The starting design is an antibody Fv set against a largely helical face of its target, a CdiI immunity protein domain-containing protein from Luteibacter. Every structure and effect described here is computed, and none comes from a binding measurement.

Target: MNEQLVRALIDVCVFLEYSGDDVIEPDAAVKAFEDLAATLQSAEPSVQRELRSEISRQASSFGPGTSSFVEHLADHIGLHGAE

Starting design: VH: EVQLVQSGPELKKPGASVKVSCKASGYTFTKRALNWVRQAPGQGLEWMGWIDLETGKPTYADDFKGRFVFSLDTSVSTAYLQISSLKAEDTAVYYCERGIFTSNWGQGTLVTVSS VL: DIQVTQSPSSLSASVGDRVTITCITSTDILFGLNWYQQKPGKVPKLLISGASRLQPGVPSRFSGSGSGTDFTLTISSLQPEDVATYYCLQERGDTQTFGQGTKVEIK

Backbone model:
């Protein structure tokens, strides 16, 4: 799984979650996240598991509060689990 | 645009307490971490810890476990730093900061501890 | 606790010079390093996030590089308005640590 592609995906998700209303309208942010999640959920189960693993690996590179959000991001997206 | 406005300067004697406020304006107060940072005169920046704006749970850097307490009043979108048993070495500017991709700093609160 | 060693503690350079400031961490933080500029009497300003991401409105002469443990802030052509103290900030999970700072002056 390409590290920079996954980092870009994480950065977009963090932007959608934590941007202020003066940057992005909240209902638009929710819609964008839901559409992103639906697209990722359509990927092959093995791809989803690889993505979950790489998200978890990168989570600690984010600061307070954000690292916890990223650590749970795969669950928020609804990615296929390791089992 | 998020604005962080801190309370005014404080002059205190050793042994007193102080409570610094940090009021956020703008959008969702409760979705982000708020950090506290100290800068003694002529010195560098020190991260003191953070408070989870959703849960109110504070986390302190090792050197700030004890006399330093972070708290929230979400009804007025305000975070607080309380310092008890003030010492001369607590003289510093205290900043609140919120940042994801962009960093928003309060203007700083000078606390002077002097006999 | 992750240790951060920032160097040099101060430097003096001429306008137009290339300036480099380094931060070294005691453990691998991937890209969890930010760079701040602080001018006298002002609040710190974020220049670079995630090791290399230039913040909006920051001049392109500023750049960040590195990953893991070794990180560099570069000013490709020093300008008079760049006189400031620069700090790196490491992030790892719920903790942060500032470097001790680098004071940059013009000769």
């Amino acid at each position: 799984m390409n590290e920079q592609l996954v980092r870009a995906l994480i950065d977009v998700c963090v932007f959608l979650e934590y941007s202020g209303d003066d940057v992005i309208e909240p209902d638009a942010a929710v819609k964008a996240f839901e559409d992103l999640a639906a697209t990722l959920q359509s990927a092959e189960p093995s791809v989803q598991r690889e993505l979950r693993s790489e998200i978890s690996r990168q989570a600690s590179s984010f600061g307070p509060g954000t690292s916890s959000f990223v650590e749970h991001l795969a669950d928020h997206i609804g990615l296929h689990g390791a089992e | 645009e998020v604005q962080l406005v801190q309370s005014g300067p404080e002059l205190k004697k050793p042994g007193a307490s102080v409570k610094v406020s940090c009021k956020a304006s703008g959008y969702t107060f409760t979705k982000r971490a708020l950090n506290w940072v100290r800068q003694a005169p002529g010195q560098g920046l020190e991260w003191m810890g953070w408070i989870d704006l959703e849960t109110g749970k504070p986390t302190y850097a090792d050197d700030f476990k004890g006399r330093f307490v972070f708290s929230l009043d979400t009804s007025v979108s305000t975070a607080y730093l309380q310092i008890s048993s003030l010492k001369a070495e607590d003289t510093a500017v205290y900043y609140c900061e919120r940042g994801i991709f962009t960093s928003n700093w309060g203007q700083g609160t000078l606390v002077t501890v002097s006999s | 606790d992750i240790q951060v060693t920032q160097s040099p503690s101060s430097l003096s350079a001429s306008v137009g010079d290339r300036v480099t400031i380094t931060c070294i961490t005691s453990t691998d933080i991937l890209f969890g390093l930010n760079w701040y500029q602080q001018k006298p009497g002002k609040v710190p300003k974020l220049l670079i996030s995630g090791a290399s991401r230039l913040q909006p409105g920051v001049p392109s002469r500023f750049s960040g590089s590195g990953s893991g443990t070794d990180f560099t802030l570069t000013i490709s052509s020093l300008q008079p308005e760049d006189v400031a103290t620069y700090y790196c900030l490491q992030e790892r999970g719920d903790t942060q640590t500032f470097g001790q700072g680098t004071k940059v002056e013009i000769k």

Numbering is sequential along each chain. Binder residues are marked heavy or light, and unmarked residues belong to the target.

The heavy chain gathers around Y18, using heavy K31, R32 and I100, while heavy F101 lies against D11 and V14 and heavy W50 covers the loop at P64 and G65. Light L30 and F31 rest on the helical stretch from R57 to F62, and light R53 forms a salt bridge with D11. The backbones of light I29, G50 and G93 hydrogen-bond to S61, R7 and S60, respectively.

## Variant 1

Light L30Y/G50L enlarges a CDR-L1 leucine lying against R57 and Q58 and the CDR-L2 glycine bonded to R7. The pair is predicted to impair binding severely, so the starting design remains the current lead. No reliable pose emerges to show whether either edit, or their combination, is responsible.

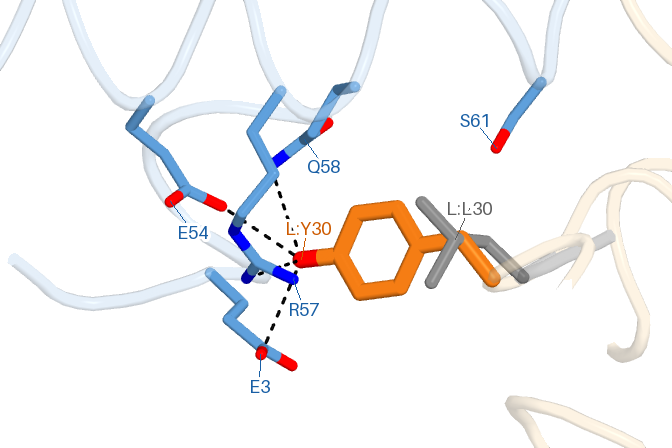
Light L30Y near E3, E54, R57 and Q58, with the old side chain gray, the new one orange and target residues blue. Each close-up shows one of several predicted models, with close polar atoms joined by dashes; the text follows the consensus of the predictions, so the two can differ.

## Variant 2

Light L30Y/E91Q/R92S combines the same tyrosine with edits in CDR-L3, where the glutamate bonds to the G63 backbone and the arginine grazes S60. This variant is predicted to improve binding and becomes the current lead.

Light Y30 keeps the leucine's packing and adds hydrogen bonds to E3, E54 and R57. Light Q91 bonds to the S61 backbone and lies against F62, while light S92 remains peripheral. Tyrosine plausibly suits this charged patch by offering both a ring and a hydroxyl, though its contribution is not isolated.

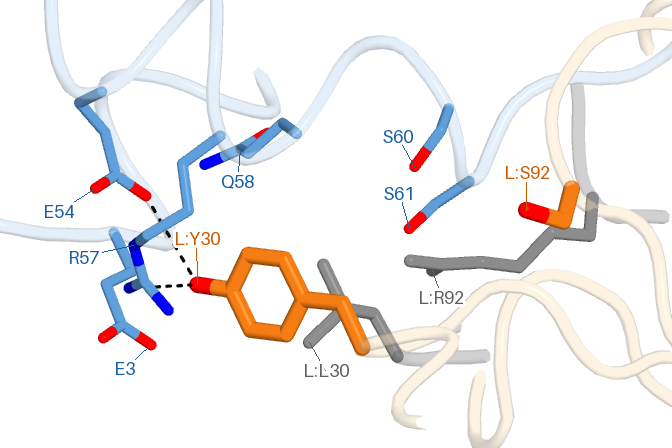
Light L30Y/R92S with E3, E54, R57 and S60.

## Variant 3

Light Y30L/F31P/Q91E reverses two of those edits and replaces the phenylalanine nestled among R7, Q58, S61 and F62. It is expected to hurt greatly, and the binder cannot be placed reliably. Proline removes an aromatic surface and constrains the backbone, which may compound the loss of the tyrosine's hydrogen bonds.

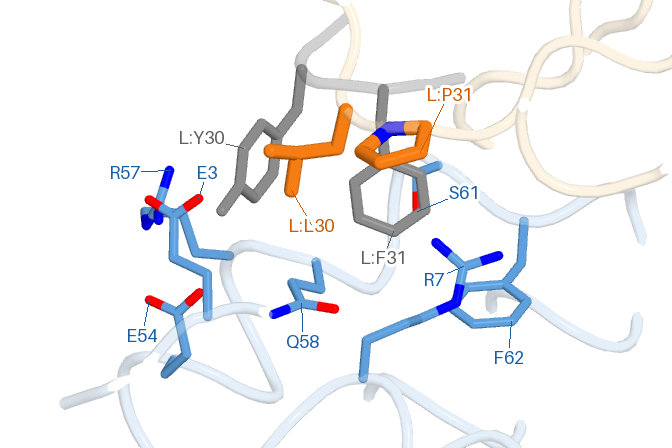
Light Y30L/F31P with R7, R57, Q58, S61 and F62.

## Variant 4

Heavy Y27K/T28Y in CDR-H1 accompanies light R53N. In the current lead, heavy Y27 has no lasting contact, heavy T28 touches G20 and light R53 pairs with D11. The variant is far inferior by the score. Heavy K27 and light N53 find no steady partner, heavy Y28 only brushes D22, and other contacts to Y18, S61 and R7 lapse. Losing the salt bridge is a likely contributor.

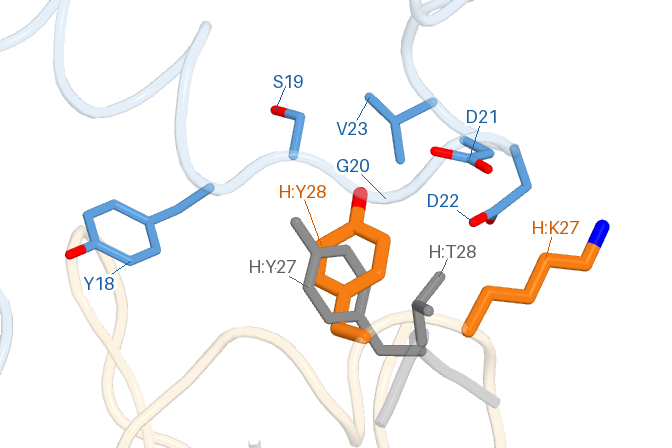
Heavy Y27K/T28Y beside the target segment from Y18 to V23.

## Variant 5

Heavy Y27L/T28L/F101L places leucine at the same CDR-H1 sites and in CDR-H3, where phenylalanine contacts D11, V14 and F15. Predicted binding is essentially unchanged, and the edits are not kept. Heavy L101 settles against V14 and Y18, apparently trading one hydrophobic fit for another, while the other leucines only skim the target.

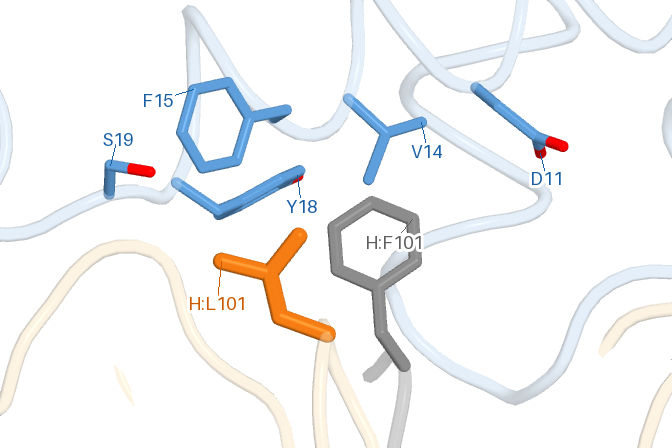
Heavy F101L with D11, V14, F15 and Y18.

## Variant 6

Light Y30W/S92Y/G93K replaces the tyrosine bonded to E3, E54 and R57, the serine near S60 and the glycine bonded to S60 and S67. These edits are expected to reduce affinity. Light W30 retains only packing against R57, and the S67 bond disappears. Light Y92 and K93 both lean on S60, but this seems too little to repay the lost hydrogen bonds.

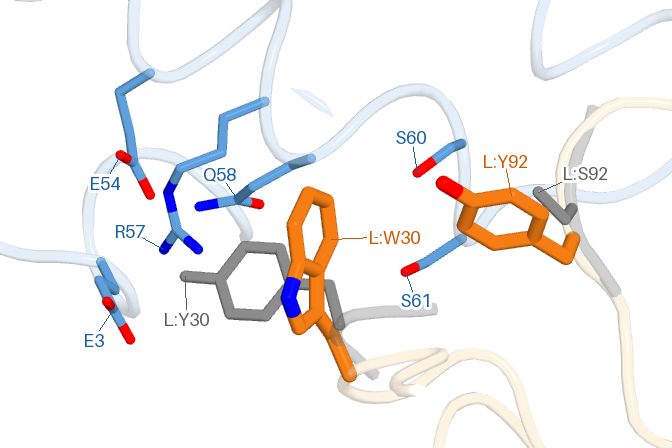
Light Y30W/S92Y with E3, E54, R57 and S60.

## Variant 7

Heavy I100P and light G50P alter an isoleucine touching V14 and Y18 and the glycine bonded to R7. Together they are predicted to diminish binding sharply. No dependable complex results, perhaps because proline, with its rigid ring and missing amide hydrogen, distorts one or both loops.

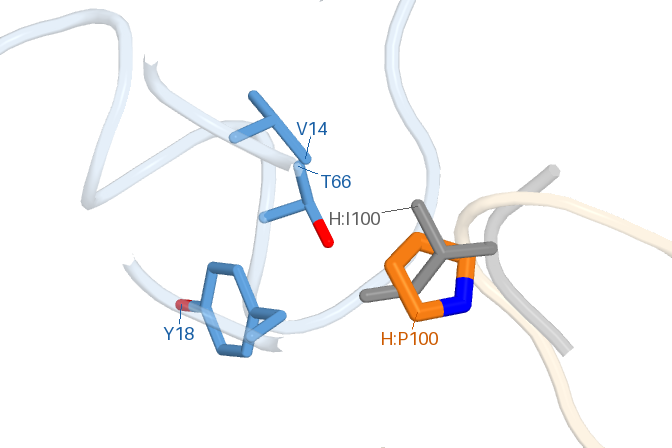
Heavy I100P with V14, Y18 and T66.

## Variant 8

Heavy K31Y replaces a lysine that pairs with E17 and touches Y18, while light G50D replaces the glycine beside R7. The combination is expected to hurt. Light D50 forms a salt bridge with R7, but heavy Y31 has no stable contact and heavy R32 loses its bond to the Y18 backbone. The new charge pair apparently cannot offset these losses.

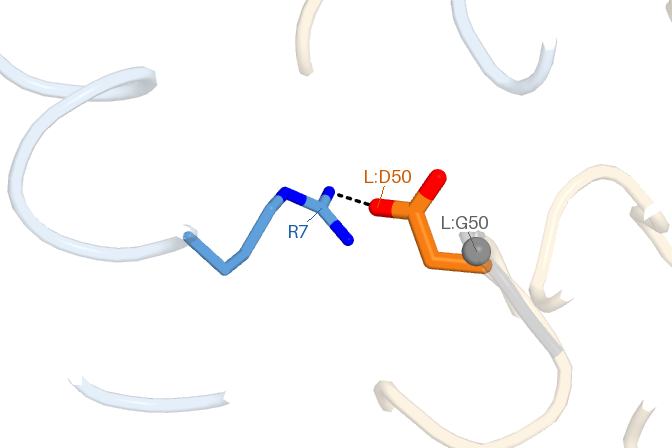
Light G50D beside R7.

## Variant 9

Heavy Y27A/T28R with light Y30I changes an unengaged tyrosine, the threonine on G20 and the tyrosine reaching E3, E54 and R57. By the score, this variant is much inferior. Its pose is uncertain, but isoleucine cannot make the light tyrosine's side-chain hydrogen bonds, which may be part of the cost.

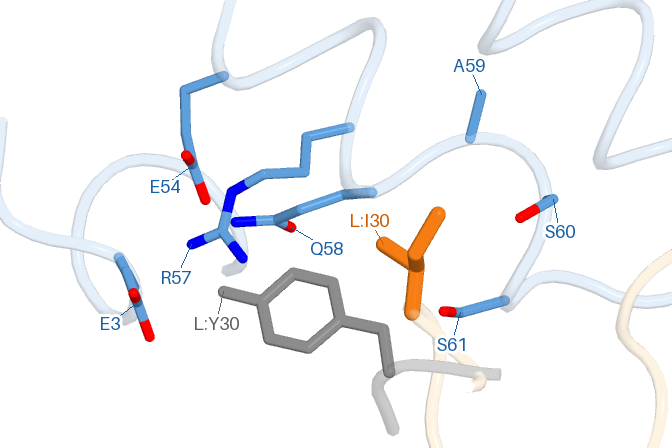
Light Y30I near E3, E54 and R57, with the variant overlaid on the earlier design's pose.

## Variant 10

Heavy R32Y and light R53M/Q96Y alter the residues that engage Y18, D11 and P64, respectively. The set is expected to reduce affinity greatly and yields no trustworthy pose. Methionine cannot sustain the D11 salt bridge, although either new tyrosine could also fit poorly.

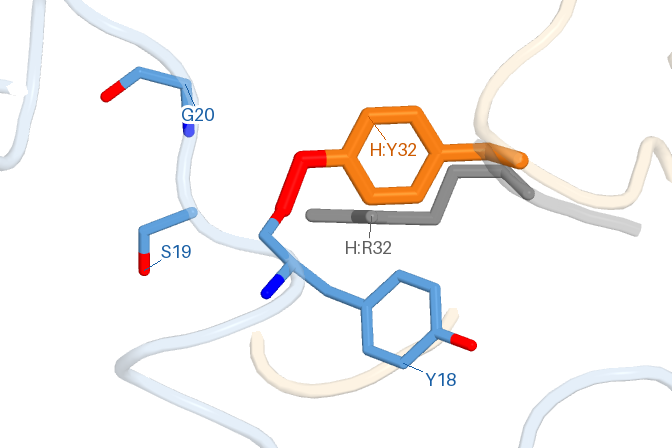
Heavy R32Y with Y18, S19 and G20.

## Variant 11

Light G32N/Q91N enlarges a glycine grazing S61 and shortens the glutamine that engages S61 and F62. It is predicted to impair binding severely. With no settled pose, the reason is tentative: one asparagine may crowd the helix while the other falls short of its backbone partner.

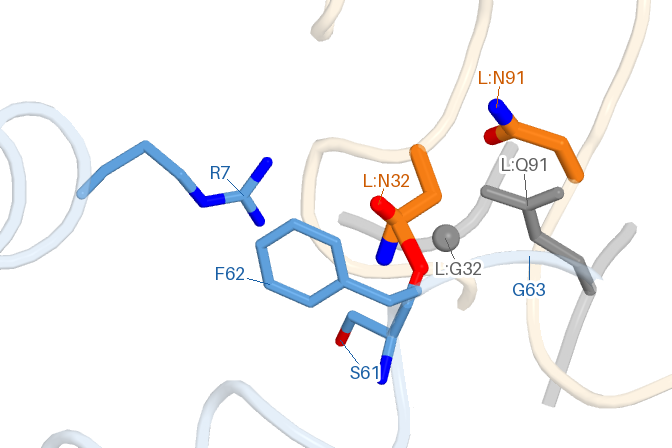
Light G32N/Q91N with R7, S61, F62 and G63.

## Variant 12

Light Y30W/R53D/G93N changes the tyrosine beside R57, the arginine paired with D11 and the glycine bonded to S60 and S67. These edits are expected to hurt badly, leaving the binder's placement unresolved. Aspartate could attract R7, but it would also face the like charge of D11, a plausible penalty on top of losing the tyrosine hydroxyl.

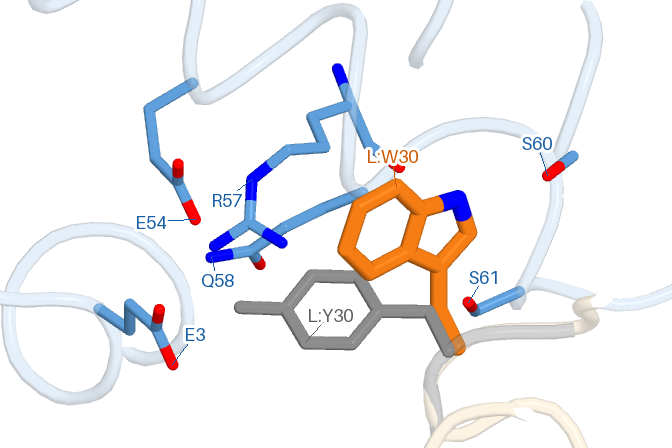
Light Y30W near E3, E54 and R57, with the variant superimposed on the earlier design's pose.

## Variant 13

Heavy F101L and light G50L replace the phenylalanine on D11, V14 and F15 and the glycine bonded to R7. The pair is predicted to boost binding, and both edits enter the current lead.

Heavy L101 meets V14 and Y18, and light L50 trades the R7 bond for packing against F62, while heavy K31 and R32 ease off Y18. Covering F62 may supply the gain, since heavy F101L was part of a neutral set in variant 5. Yet light L50 also appeared in variant 1, so its value probably depends on light positions 91 and 92 or heavy position 101.

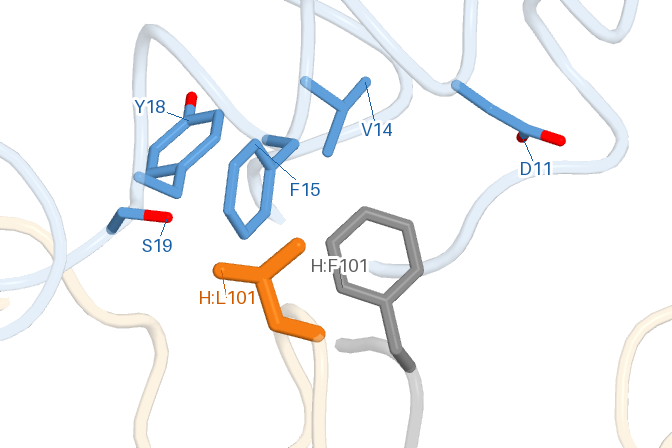
Heavy F101L among D11, V14, F15 and Y18.

## Variant 14

Heavy I100T and light G93A change the isoleucine on Y18 and the glycine bonded to S60 and S67. The result is inferior by the score. Those contacts survive, heavy T100 adds a hydrogen bond to T66, and light Q91 shifts its packing from F62 to S61. The contacts offer no clear explanation for the decline.

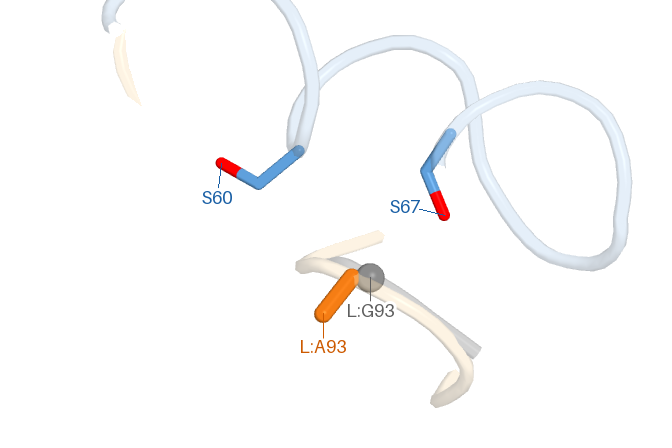
Light G93A with S60 and S67.

## Variant 15

Heavy R32H joins light T95S/Q96A. The arginine now only brushes Y18 and G20, the threonine has no persistent contact and the glutamine rests on P64. Expected to enhance affinity, this variant becomes the current lead.

Heavy H32 lies against Y18, light S95 grazes P64 and light A96 leaves the target. Heavy I100 reaches G65 and light Q91 adds a bond to the F62 backbone, although heavy T28 releases G20 and light Y30 loses its E54 bond. Ring packing and a slimmer CDR-L3 may together seat the binder better.

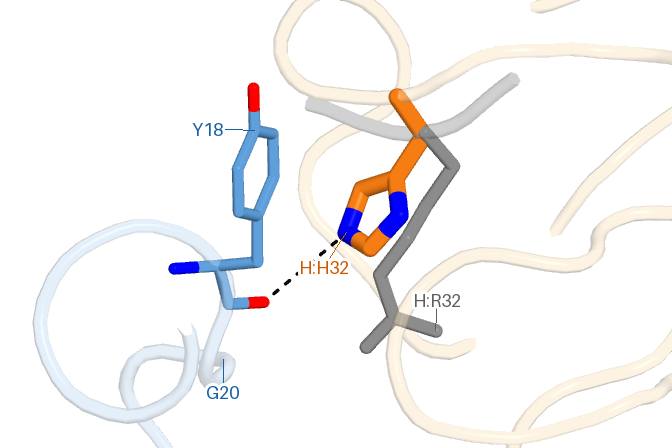
Heavy R32H with Y18 and G20.

## Variant 16

Heavy A33P/I100Y and light S92A alter an alanine skimming P64 and G65, the isoleucine on Y18 and G65, and the serine near S60. They are predicted to diminish binding. Heavy P33 packs more closely and heavy Y100 contacts V14 and Y18, but heavy L101 loses Y18 and light-chain bonds to F62 and S67 vanish. The added bulk may displace neighboring residues.

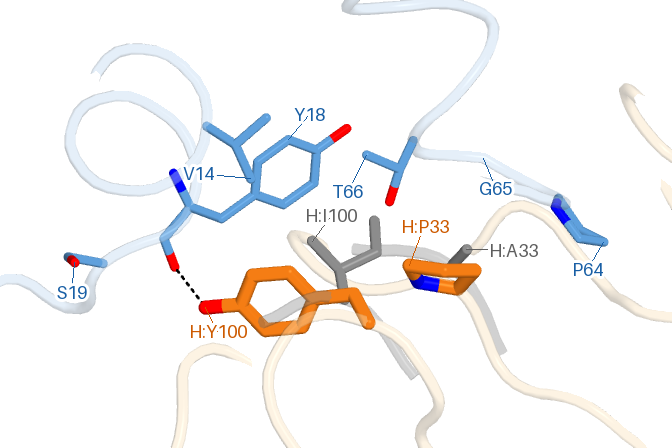
Heavy A33P/I100Y with V14, Y18, P64 and G65.

## Variant 17

Heavy L101Y and light Y30L/L50G replace the leucine on V14 and Y18, the tyrosine bonded to E3 and R57, and the leucine on F62. This variant is far inferior by the score. Heavy Y101 keeps the same partners and light G50 regains its R7 bond, but light L30 holds only R57, and other bonds to S61 and F62 disappear. A looser light-chain fit is the likely cause.

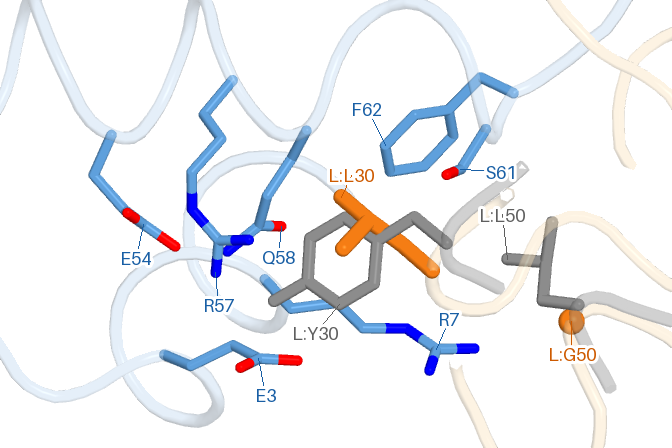
Light Y30L/L50G with E3, R7, R57 and F62.

## Variant 18

Light G32A/S95N changes residues in glancing contact with S61 and P64, respectively. The edits are predicted to impair binding. Light A32 now presses on S61, while light I29 and F31 lose their backbone bonds to it and light Q91 loses its F62 bond. Even a methyl group may wedge this close interface apart, though the asparagine could contribute.

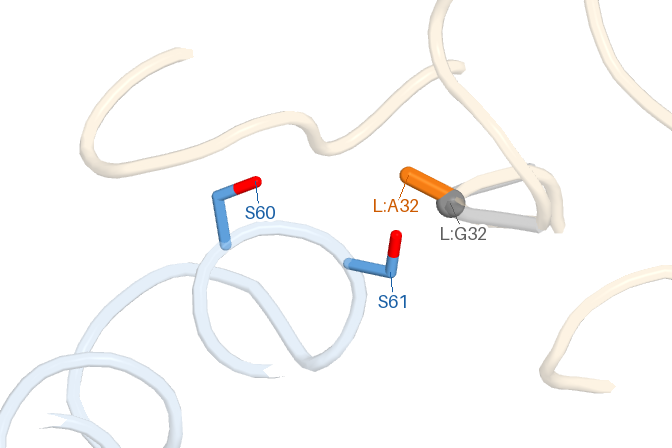
Light G32A with S60 and S61.

## What the predictions favor

The best design is variant 15, far superior to the start by the score and modelled with a confident interface. It carries heavy R32H/F101L and light L30Y/G50L/E91Q/R92S/T95S/Q96A.

Final design: VH: EVQLVQSGPELKKPGASVKVSCKASGYTFTKHALNWVRQAPGQGLEWMGWIDLETGKPTYADDFKGRFVFSLDTSVSTAYLQISSLKAEDTAVYYCERGILTSNWGQGTLVTVSS VL: DIQVTQSPSSLSASVGDRVTITCITSTDIYFGLNWYQQKPGKVPKLLISLASRLQPGVPSRFSGSGSGTDFTLTISSLQPEDVATYYCLQQSGDSATFGQGTKVEIK

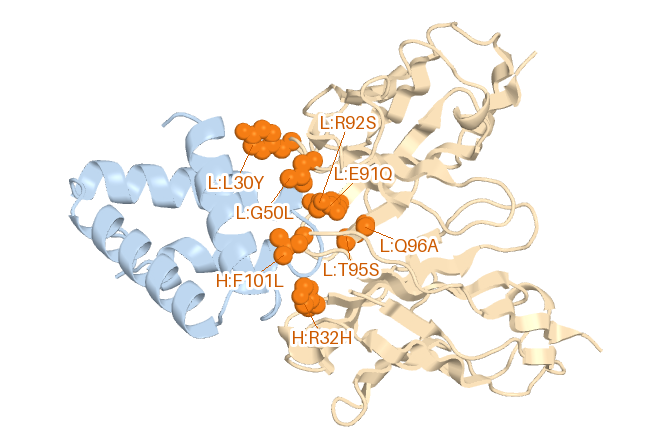
The final complex, with the target pale blue, the binder pale orange and side chains that differ from the start as orange spheres.

Because the edits came in groups, preferences at single positions are inferences. The predictions favor a close, hydrogen-bonded fit along S60 to F62, supplied by the backbones of light I29, F31 and G93 and by a neutral glutamine at light 91. Around it they favor tyrosine at light 30 for E3 and R57, an aromatic ring at light 31 and, in this setting, leucine at light 50 for F62, and a positive charge at light 53 for D11.

On the heavy side, they favor aliphatic residues at heavy 100 and 101 and histidine at heavy 32 around Y18, with heavy K31 reaching E17 and heavy W50 covering P64 and G65. They disfavor proline in the contacting loops, added bulk at light 32 or 93, and giving up the light Y30 hydroxyl or the D11 salt bridge.